The target is acylphosphatase from Bacillaceae.

Target sequence: MLAHVIVSGRVQGVGFRFSAQQLAAQYDLTGWVQNKSDGTVELEIEGEHNKVHTFLNDLNKGLSPAAKVDDVKVDTQQDEKGYSSFFIK

Starting nanobody, numbered sequentially along the chain: QVQLQESGGGLVQPGGSLRLSCAASGFTFSDHLMSWVRQAPGEGREWVSSIFSGNGFSYYADSVKGRFTIARDNVKNTLYLLMDSLKSDDTAVYYCARNDSDRSQFSWGQGTQVTVSS

Predicted starting complex, target first:
Amino acid sequence: MLAHVIVSGRVQGVGFRFSAQQLAAQYDLTGWVQNKSDGTVELEIEGEHNKVHTFLNDLNKGLSPAAKVDDVKVDTQQDEKGYSSFFIK
Amino acid sequence: QVQLQESGGGLVQPGGSLRLSCAASGFTFSDHLMSWVRQAPGEGREWVSSIFSGNGFSYYADSVKGRFTIARDNVKNTLYLLMDSLKSDDTAVYYCARNDSDRSQFSWGQGTQVTVSS
Repeated sequence: MLAHVIVSGRVQGVGFRFSAQQLAAQYDLTGWVQNKSDGTVELEIEGEHNKVHTFLNDLNKGLSPAAKVDDVKVDTQQDEKGYSSFFIK
Repeated sequence: QVQLQESGGGLVQPGGSLRLSCAASGFTFSDHLMSWVRQAPGEGREWVSSIFSGNGFSYYADSVKGRFTIARDNVKNTLYLLMDSLKSDDTAVYYCARNDSDRSQFSWGQGTQVTVSS
């Protein structure tokens, strides 16, 4: 499954993207993460559906001590895009 | 021992509503992401909706977005699925599922049958 995610809160400049990359590697998930100009973080995460849901739950708890997650918007699809790793854009 | 018991299924006409419940025991309910998953006859399991531990944010499959609402009661250890604007395509056995940190496993209930027919 693939999830497209927008994360709001104190999520830029706090190690969030790096922590997301480490968590994706831990779960054998692929995709990408980037900062948006509106202060949100956008990501796509794909792989085995149980692992994707676990990743999203951990993301929602906050990935670093300095981060504070205020909202997580998730859109899912069955078809994967076929990423080979998890990139910070 | 993780136990999940679904209830509230039944026969309903298109456009109708149902409320599914899942009684949970044998674990700390409030610590876990909880999900509804459904299986139509002859098909694989389809994820329907999930609700996060802690803050209660939820997300939905596109096929049910705007029609279904997932909720949890951490005092009663109960997961809910409020289904509105039901369609024949919603006919399935609905399972309550706990996402396990093991990443390769969900704990499942026995399921409750929802049948939408005119």

All structures and outcomes here are computed predictions, and none has been confirmed by experiment.

## Round 1: N99D

True or false: relative to the starting design, our first reference, N99D would favor binding to the target.

Prediction: False; it would disfavor binding.

Asn99, in the binder's CDR3, only grazes target Asn50, His53 and Thr54. With aspartate there, the binder cannot be placed reliably. The two side chains have nearly the same shape, so the likely cost is a negative charge partly shielded from water.

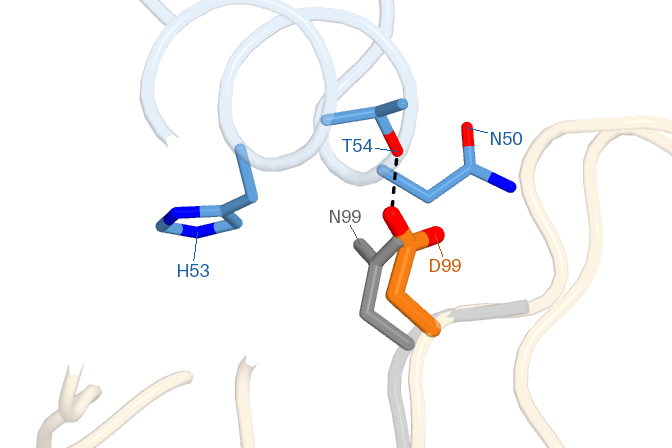
N99D beside target Asn50, His53 and Thr54, with the old side chain gray, the new one orange and target residues blue. Each close-up shows one of several predicted models, with close polar atoms joined by dashes; the text counts only contacts that most of the models share.

## Round 2: F52Y/N55G/F57N

Should F52Y/N55G/F57N be kept for affinity maturation?

Prediction: No; it seems to undermine binding.

In the reference's CDR2, Phe52 rests against target Leu56, Asn57, Asn60 and Val72, Asn55 hydrogen-bonds to target Asn60, and Phe57 lies against target Asp71. The variant has no dependable pose. Making both phenylalanines more polar and removing a hydrogen-bonding side chain could each contribute.

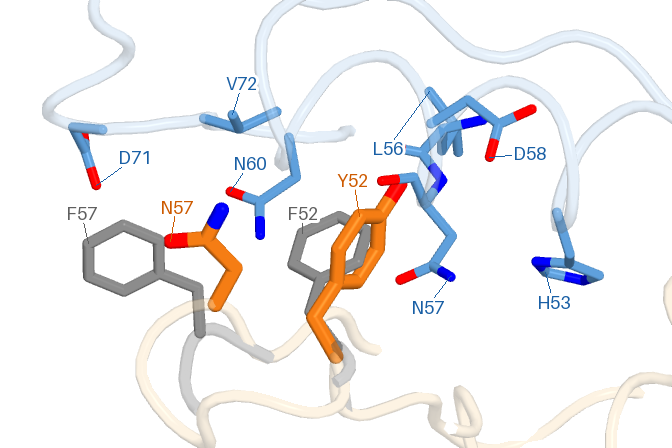
F52Y and F57N laid onto the reference pose, near target Leu56, Asn57, Asn60, Asp71 and Val72.

## Round 3: S50Q

Does S50Q reduce how well the binder holds onto the target?

Prediction: Yes, the hold is greatly reduced.

The binder's Ser50, in CDR2, just brushes target His53. Glutamine leaves the complex uncertain, perhaps because a longer side chain has no room there.

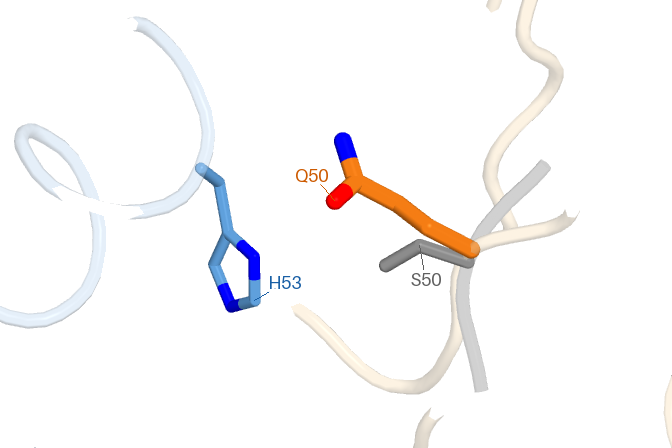
S50Q beside target His53.

## Round 4: N99L

Is the nanobody a worse binder after N99L than the reference is?

Prediction: No, it binds far better.

Where Asn99 only skimmed the target helix, Leu99 packs against target Asn57, and binder Ser104 gains a hydrogen bond to target Thr54. Leucine probably suits the site because it covers the helix without burying a polar group. This variant becomes the reference.

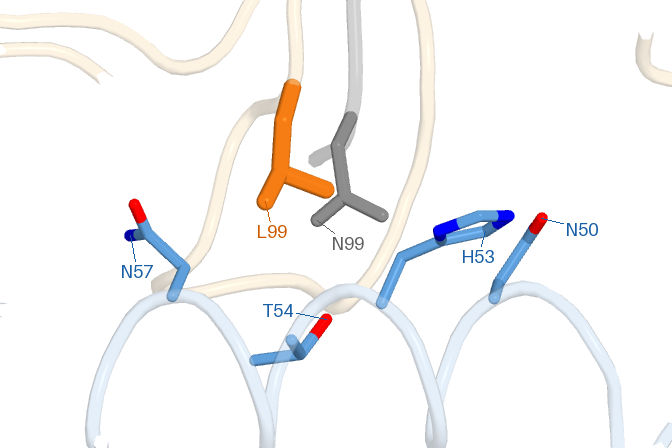
N99L with target Asn50, His53, Thr54 and Asn57.

## Round 5: L99Q

True or false: relative to the reference, L99Q would favor binding.

Prediction: False; it would strongly disfavor binding.

Glutamine replaces the leucine that met target Asn57, and no convincing complex emerges. Asparagine, aspartate and glutamine all trail leucine, which suggests that the position needs nonpolar character and that reach alone is not enough.

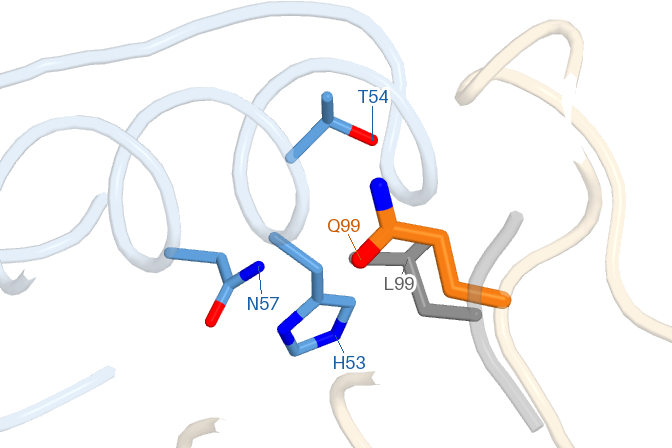
L99Q with target His53, Thr54 and Asn57.

## Round 6: F106Y

Should F106Y go forward in affinity maturation?

Prediction: No; it seems to weaken binding.

Phe106 in CDR3 touches target Asn50 and His53, whereas tyrosine keeps only Asn50. Binder Leu99 shifts from target Asn57 to His53, and binder Ser104 picks up packing against target Asn50. The added hydroxyl seems to push the loop into a less favorable fit.

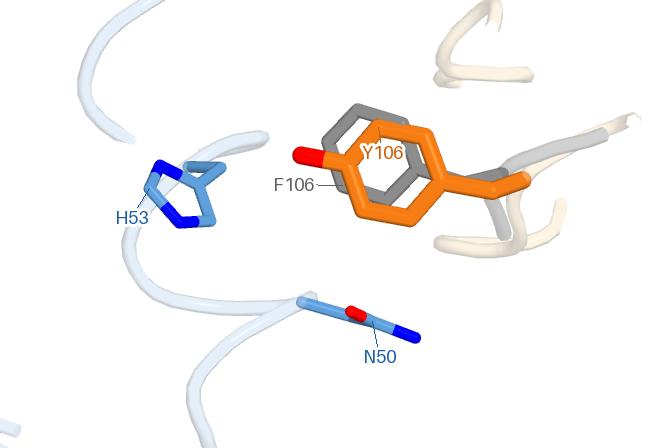
F106Y beside target Asn50 and His53.

## Round 7: D31Q/F52L/F57T

Does D31Q/F52L/F57T loosen the binder's hold on the target?

Prediction: Yes, the hold is much looser.

Asp31 in CDR1 has no lasting target contact, but the two CDR2 rings cover target Leu56, Asn57, Asn60, Asp71 and Val72. The variant cannot be positioned with confidence. Losing that aromatic surface is a plausible cause, though no substitution is tested alone.

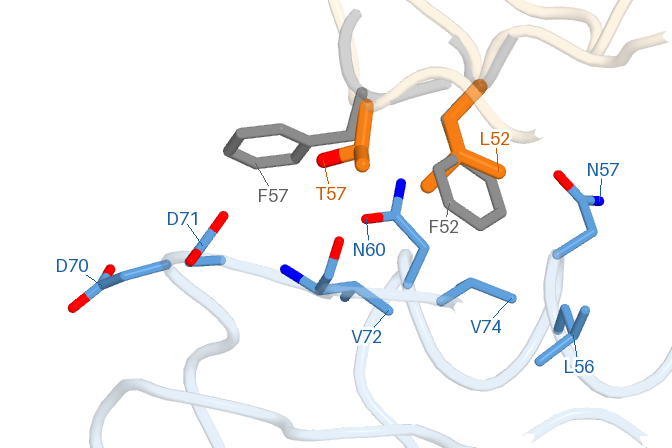
F52L and F57T laid onto the reference pose, near target Leu56, Asn57, Asn60, Asp71 and Val72.

## Round 8: F52S/S101V/F106T

Does the nanobody bind worse than the reference after F52S/S101V/F106T?

Prediction: Yes, it binds far worse.

Small polar residues replace the binder's Phe52, over target Leu56 and Val72, and Phe106, against target Asn50 and His53. Binder Ser101 had only glancing contact with target Thr54 and Asn57. No reliable pose remains, probably because two loops lose packing at once.

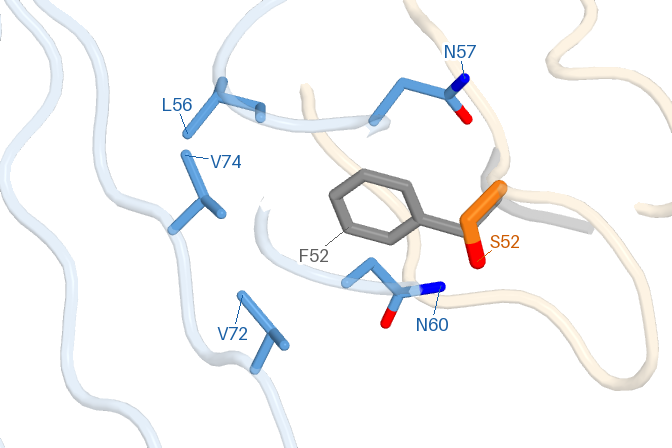
F52S laid onto the reference pose, near target Leu56, Asn57, Asn60, Val72 and Val74.

## Round 9: N55I/F57M/F106L

True or false: N55I/F57M/F106L would improve on the reference's binding.

Prediction: False; it would disfavor binding.

On the binder, Ile55 loses the hydrogen bond to target Asn60, Met57 still meets target Asp71, and Leu106 keeps target Asn50 but loses His53. Binder Ser101 gains a hydrogen bond to target Asn57 and Ser104 a contact with target Lys51, apparently too little to compensate.

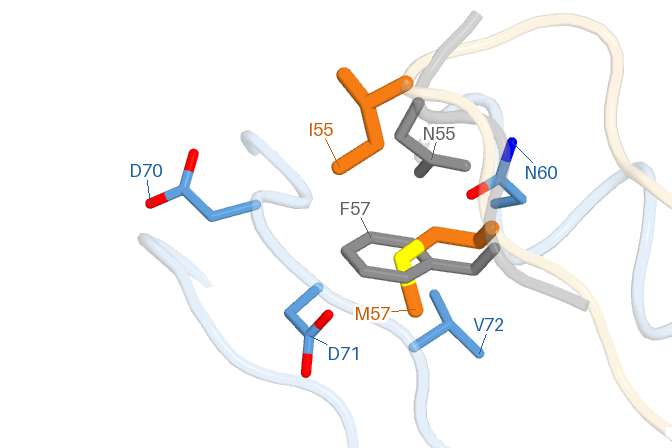
F57M and N55I with target Asn60, Asp70, Asp71 and Val72.

## Round 10: Y59P

Should Y59P be included in affinity maturation?

Prediction: No; it seems to undermine binding severely.

Tyr59 in CDR2 hydrogen-bonds to target His53 and lies across His53, Leu56 and Val74, bridging helix and strand. Proline has neither the aromatic ring nor the hydroxyl and may also distort the backbone. The variant's placement is unresolved.

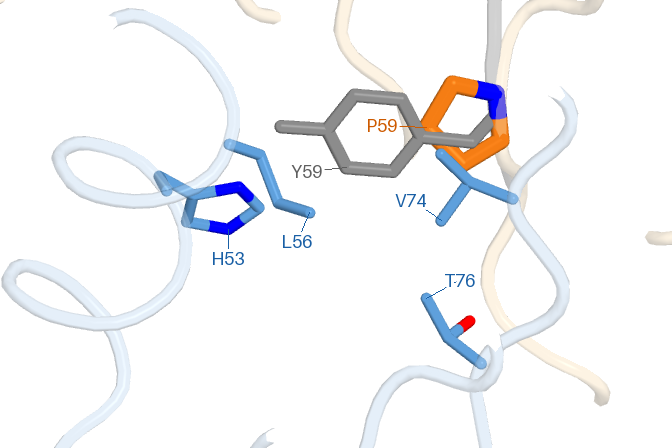
Y59P laid onto the reference pose, near target His53, Leu56, Val74 and Thr76.

## Round 11: S58T/Q105A/F106Y

Does S58T/Q105A/F106Y reduce the binder's grip on the target?

Prediction: Yes, the grip is reduced.

Before and after, binder position 58 makes no steady contact and position 105 only grazes target Asn50. Tyr106 again loses target His53, which binder Leu99 now touches. Since F106Y alone is unfavorable, it may be enough to explain this result.

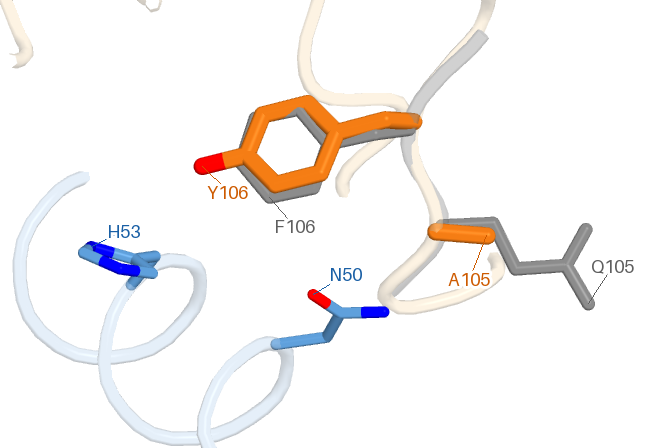
F106Y and Q105A beside target Asn50 and His53.

## Round 12: L33S/L99H/S101T

Is the L33S/L99H/S101T variant a poorer binder than the reference?

Prediction: Yes, it binds much more poorly.

Leu33 in CDR1 and Leu99 in CDR3 both press against target Asn57, which binder Ser101 scarcely reaches. The variant has no trustworthy pose. Turning both leucines polar probably removes the nonpolar surface around Asn57, in keeping with round 5.

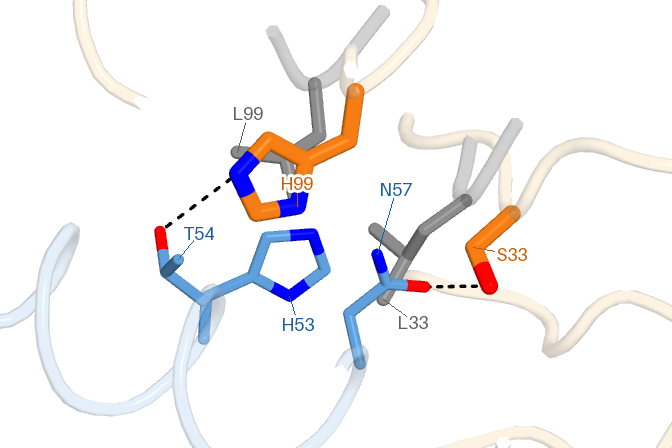
L99H and L33S with target His53, Thr54 and Asn57.

## Round 13: F52W/S53D/Y59T

True or false: compared with the reference, F52W/S53D/Y59T would favor binding.

Prediction: False; it would sharply disfavor binding.

The bound arrangement is uncertain, and each CDR2 substitution is a suspect. Tryptophan may be too large for the site Phe52 fills, and Asp53 puts a charge where serine brushed target Asn60. Thr59 is probably too short to span target His53, Leu56 and Val74.

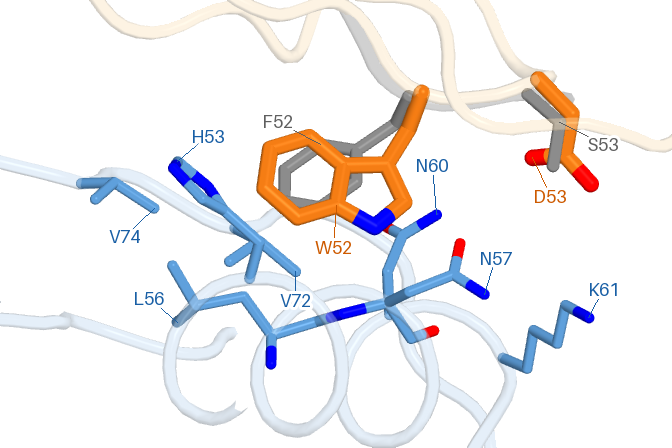
F52W and S53D laid onto the reference pose, near target Leu56, Asn57, Asn60, Lys61 and Val72.

## Round 14: H32Y/S101H/S104V

Should H32Y/S101H/S104V be kept for affinity maturation?

Prediction: Yes; it seems to boost binding.

In CDR3, His101 reaches further than serine, hydrogen-bonding to target Tyr27 and Asp58 and resting against Thr54 and Asp58. Binder Val104 trades serine's hydrogen bonds with target Asn50 and Thr54 for packing against Asn50, Lys51 and Thr54. Position 32 in CDR1 makes no steady contact either way. This round cannot divide the credit, and all three substitutions enter the new reference.

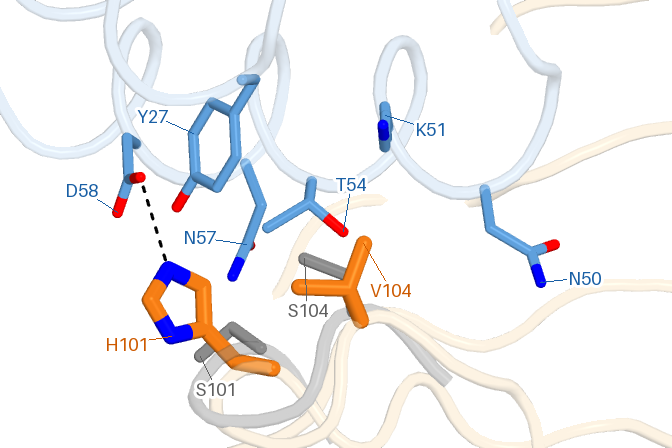
S104V and S101H with target Tyr27, Asn50, Lys51, Thr54, Asn57 and Asp58.

## Round 15: F52N

Does F52N weaken the binder's hold on the target?

Prediction: Yes, the hold is far weaker.

Here the binder's Phe52 is changed alone, and the pose is no longer well defined. A small amide presumably cannot replace a ring lying over target Leu56, Asn57, Asn60 and Val72, particularly against the nonpolar leucine and valine.

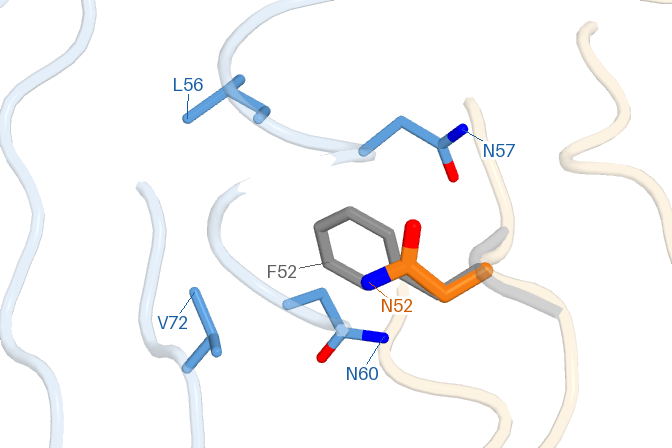
F52N laid onto the reference pose, near target Leu56, Asn57, Asn60 and Val72.

## Round 16: Y59N

Is the nanobody a worse binder than the reference after Y59N?

Prediction: Yes, it binds far worse.

Asparagine can form hydrogen bonds, yet the variant finds no reliable placement. Together with Y59P, this suggests that binder position 59 needs tyrosine's length and broad ring to engage target His53, Leu56 and Val74.

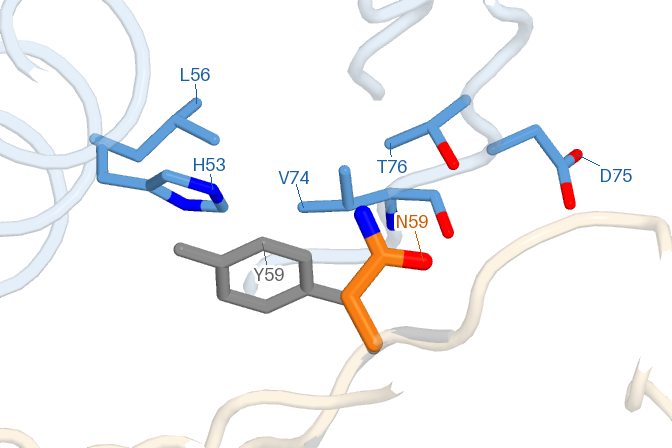
Y59N laid onto the reference pose, near target His53, Leu56, Val74, Asp75 and Thr76.

## Round 17: H101S

True or false: relative to the reference, H101S would favor binding.

Prediction: False; binding would be about the same.

Serine gives up the hydrogen bonds to target Tyr27 and Asp58 and only skims Thr54 and Asn57. Binder Val104 loses its packing against target Thr54 but gains a backbone hydrogen bond to Asn50. The histidine's bonds may do little more than replace bonds to water. The gain in round 14 therefore probably comes from the other substitutions, more plausibly S104V, which touches the target. The reference keeps His101.

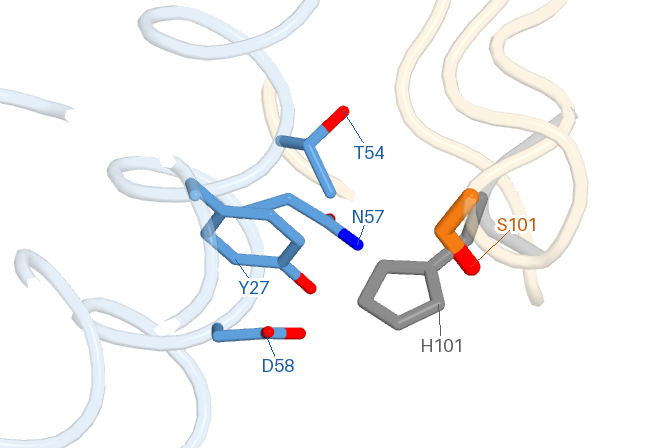
H101S with target Tyr27, Thr54, Asn57 and Asp58.

## Round 18: S53W/H101N/V104Y

Should S53W/H101N/V104Y go forward in affinity maturation?

Prediction: No; it seems to undermine binding badly.

Binder Trp53 replaces a lightly touching serine, hydrogen-bonds to target Asn57, makes a backbone hydrogen bond with Asn60 and leans on Lys61. Binder Tyr104 meets target Tyr27, Lys51 and Thr54, with a backbone hydrogen bond to Asn50. Binder Asn101 loses the histidine's bonds and merely grazes target Lys61. These contacts do not explain so large a drop, though two bulky rings might strain the fit.

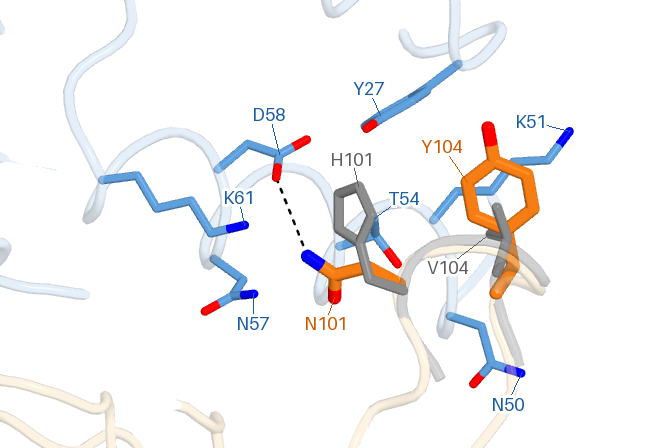
V104Y and H101N with target Tyr27, Asn50, Lys51, Thr54, Asp58 and Lys61.

## What does this target want from a binder?

The best design overall is that of round 14, which carries H32Y/N99L/S101H/S104V. It is predicted to bind far better than the start, and its interface is modelled with confidence.

Final sequence: QVQLQESGGGLVQPGGSLRLSCAASGFTFSDYLMSWVRQAPGEGREWVSSIFSGNGFSYYADSVKGRFTIARDNVKNTLYLLMDSLKSDDTAVYYCARLDHDRVQFSWGQGTQVTVSS

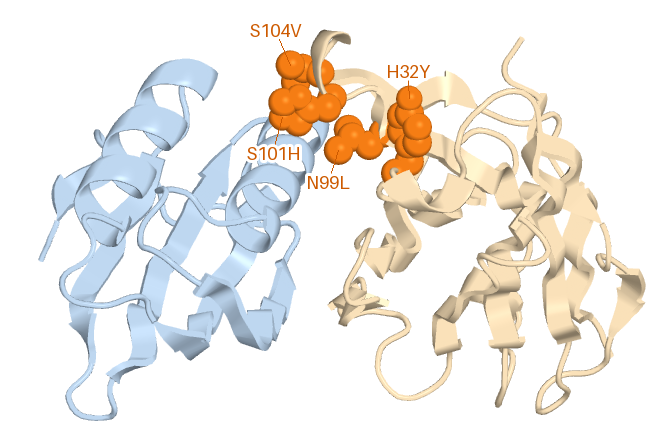
The whole final complex, with the target pale blue, the binder pale orange and side chains that differ from the start as orange spheres.

The predictions favor a binder that lays aromatic and aliphatic side chains along the target helix from Asn50 to Asn60 and the neighboring strand. In CDR2 they favor phenylalanine at 52, over target Leu56 and Val72, and tyrosine at 59, linking target His53 to Val74. In CDR3 they favor leucine at 99 against target Asn57, phenylalanine at 106 against target Asn50 and His53, and probably a compact valine at 104. Binder position 50 does far better with serine than glutamine, while 101 accepts histidine or serine.

The modelled interface also keeps binder Leu33, Asn55 and Phe57, which are changed only in combinations. The framework adds untested contacts: Trp47 against target Met1, His53 and Thr76, a backbone hydrogen bond from Tyr60 to target Thr76, and a salt bridge from Lys65 to target Asp75.

The predictions argue against polar or charged residues at binder position 99, removing the aromatic rings at 52 or 59, adding a hydroxyl at 106 and, less certainly, placing bulky rings at both 53 and 104. Extra hydrogen bonds do not by themselves mean stronger predicted binding.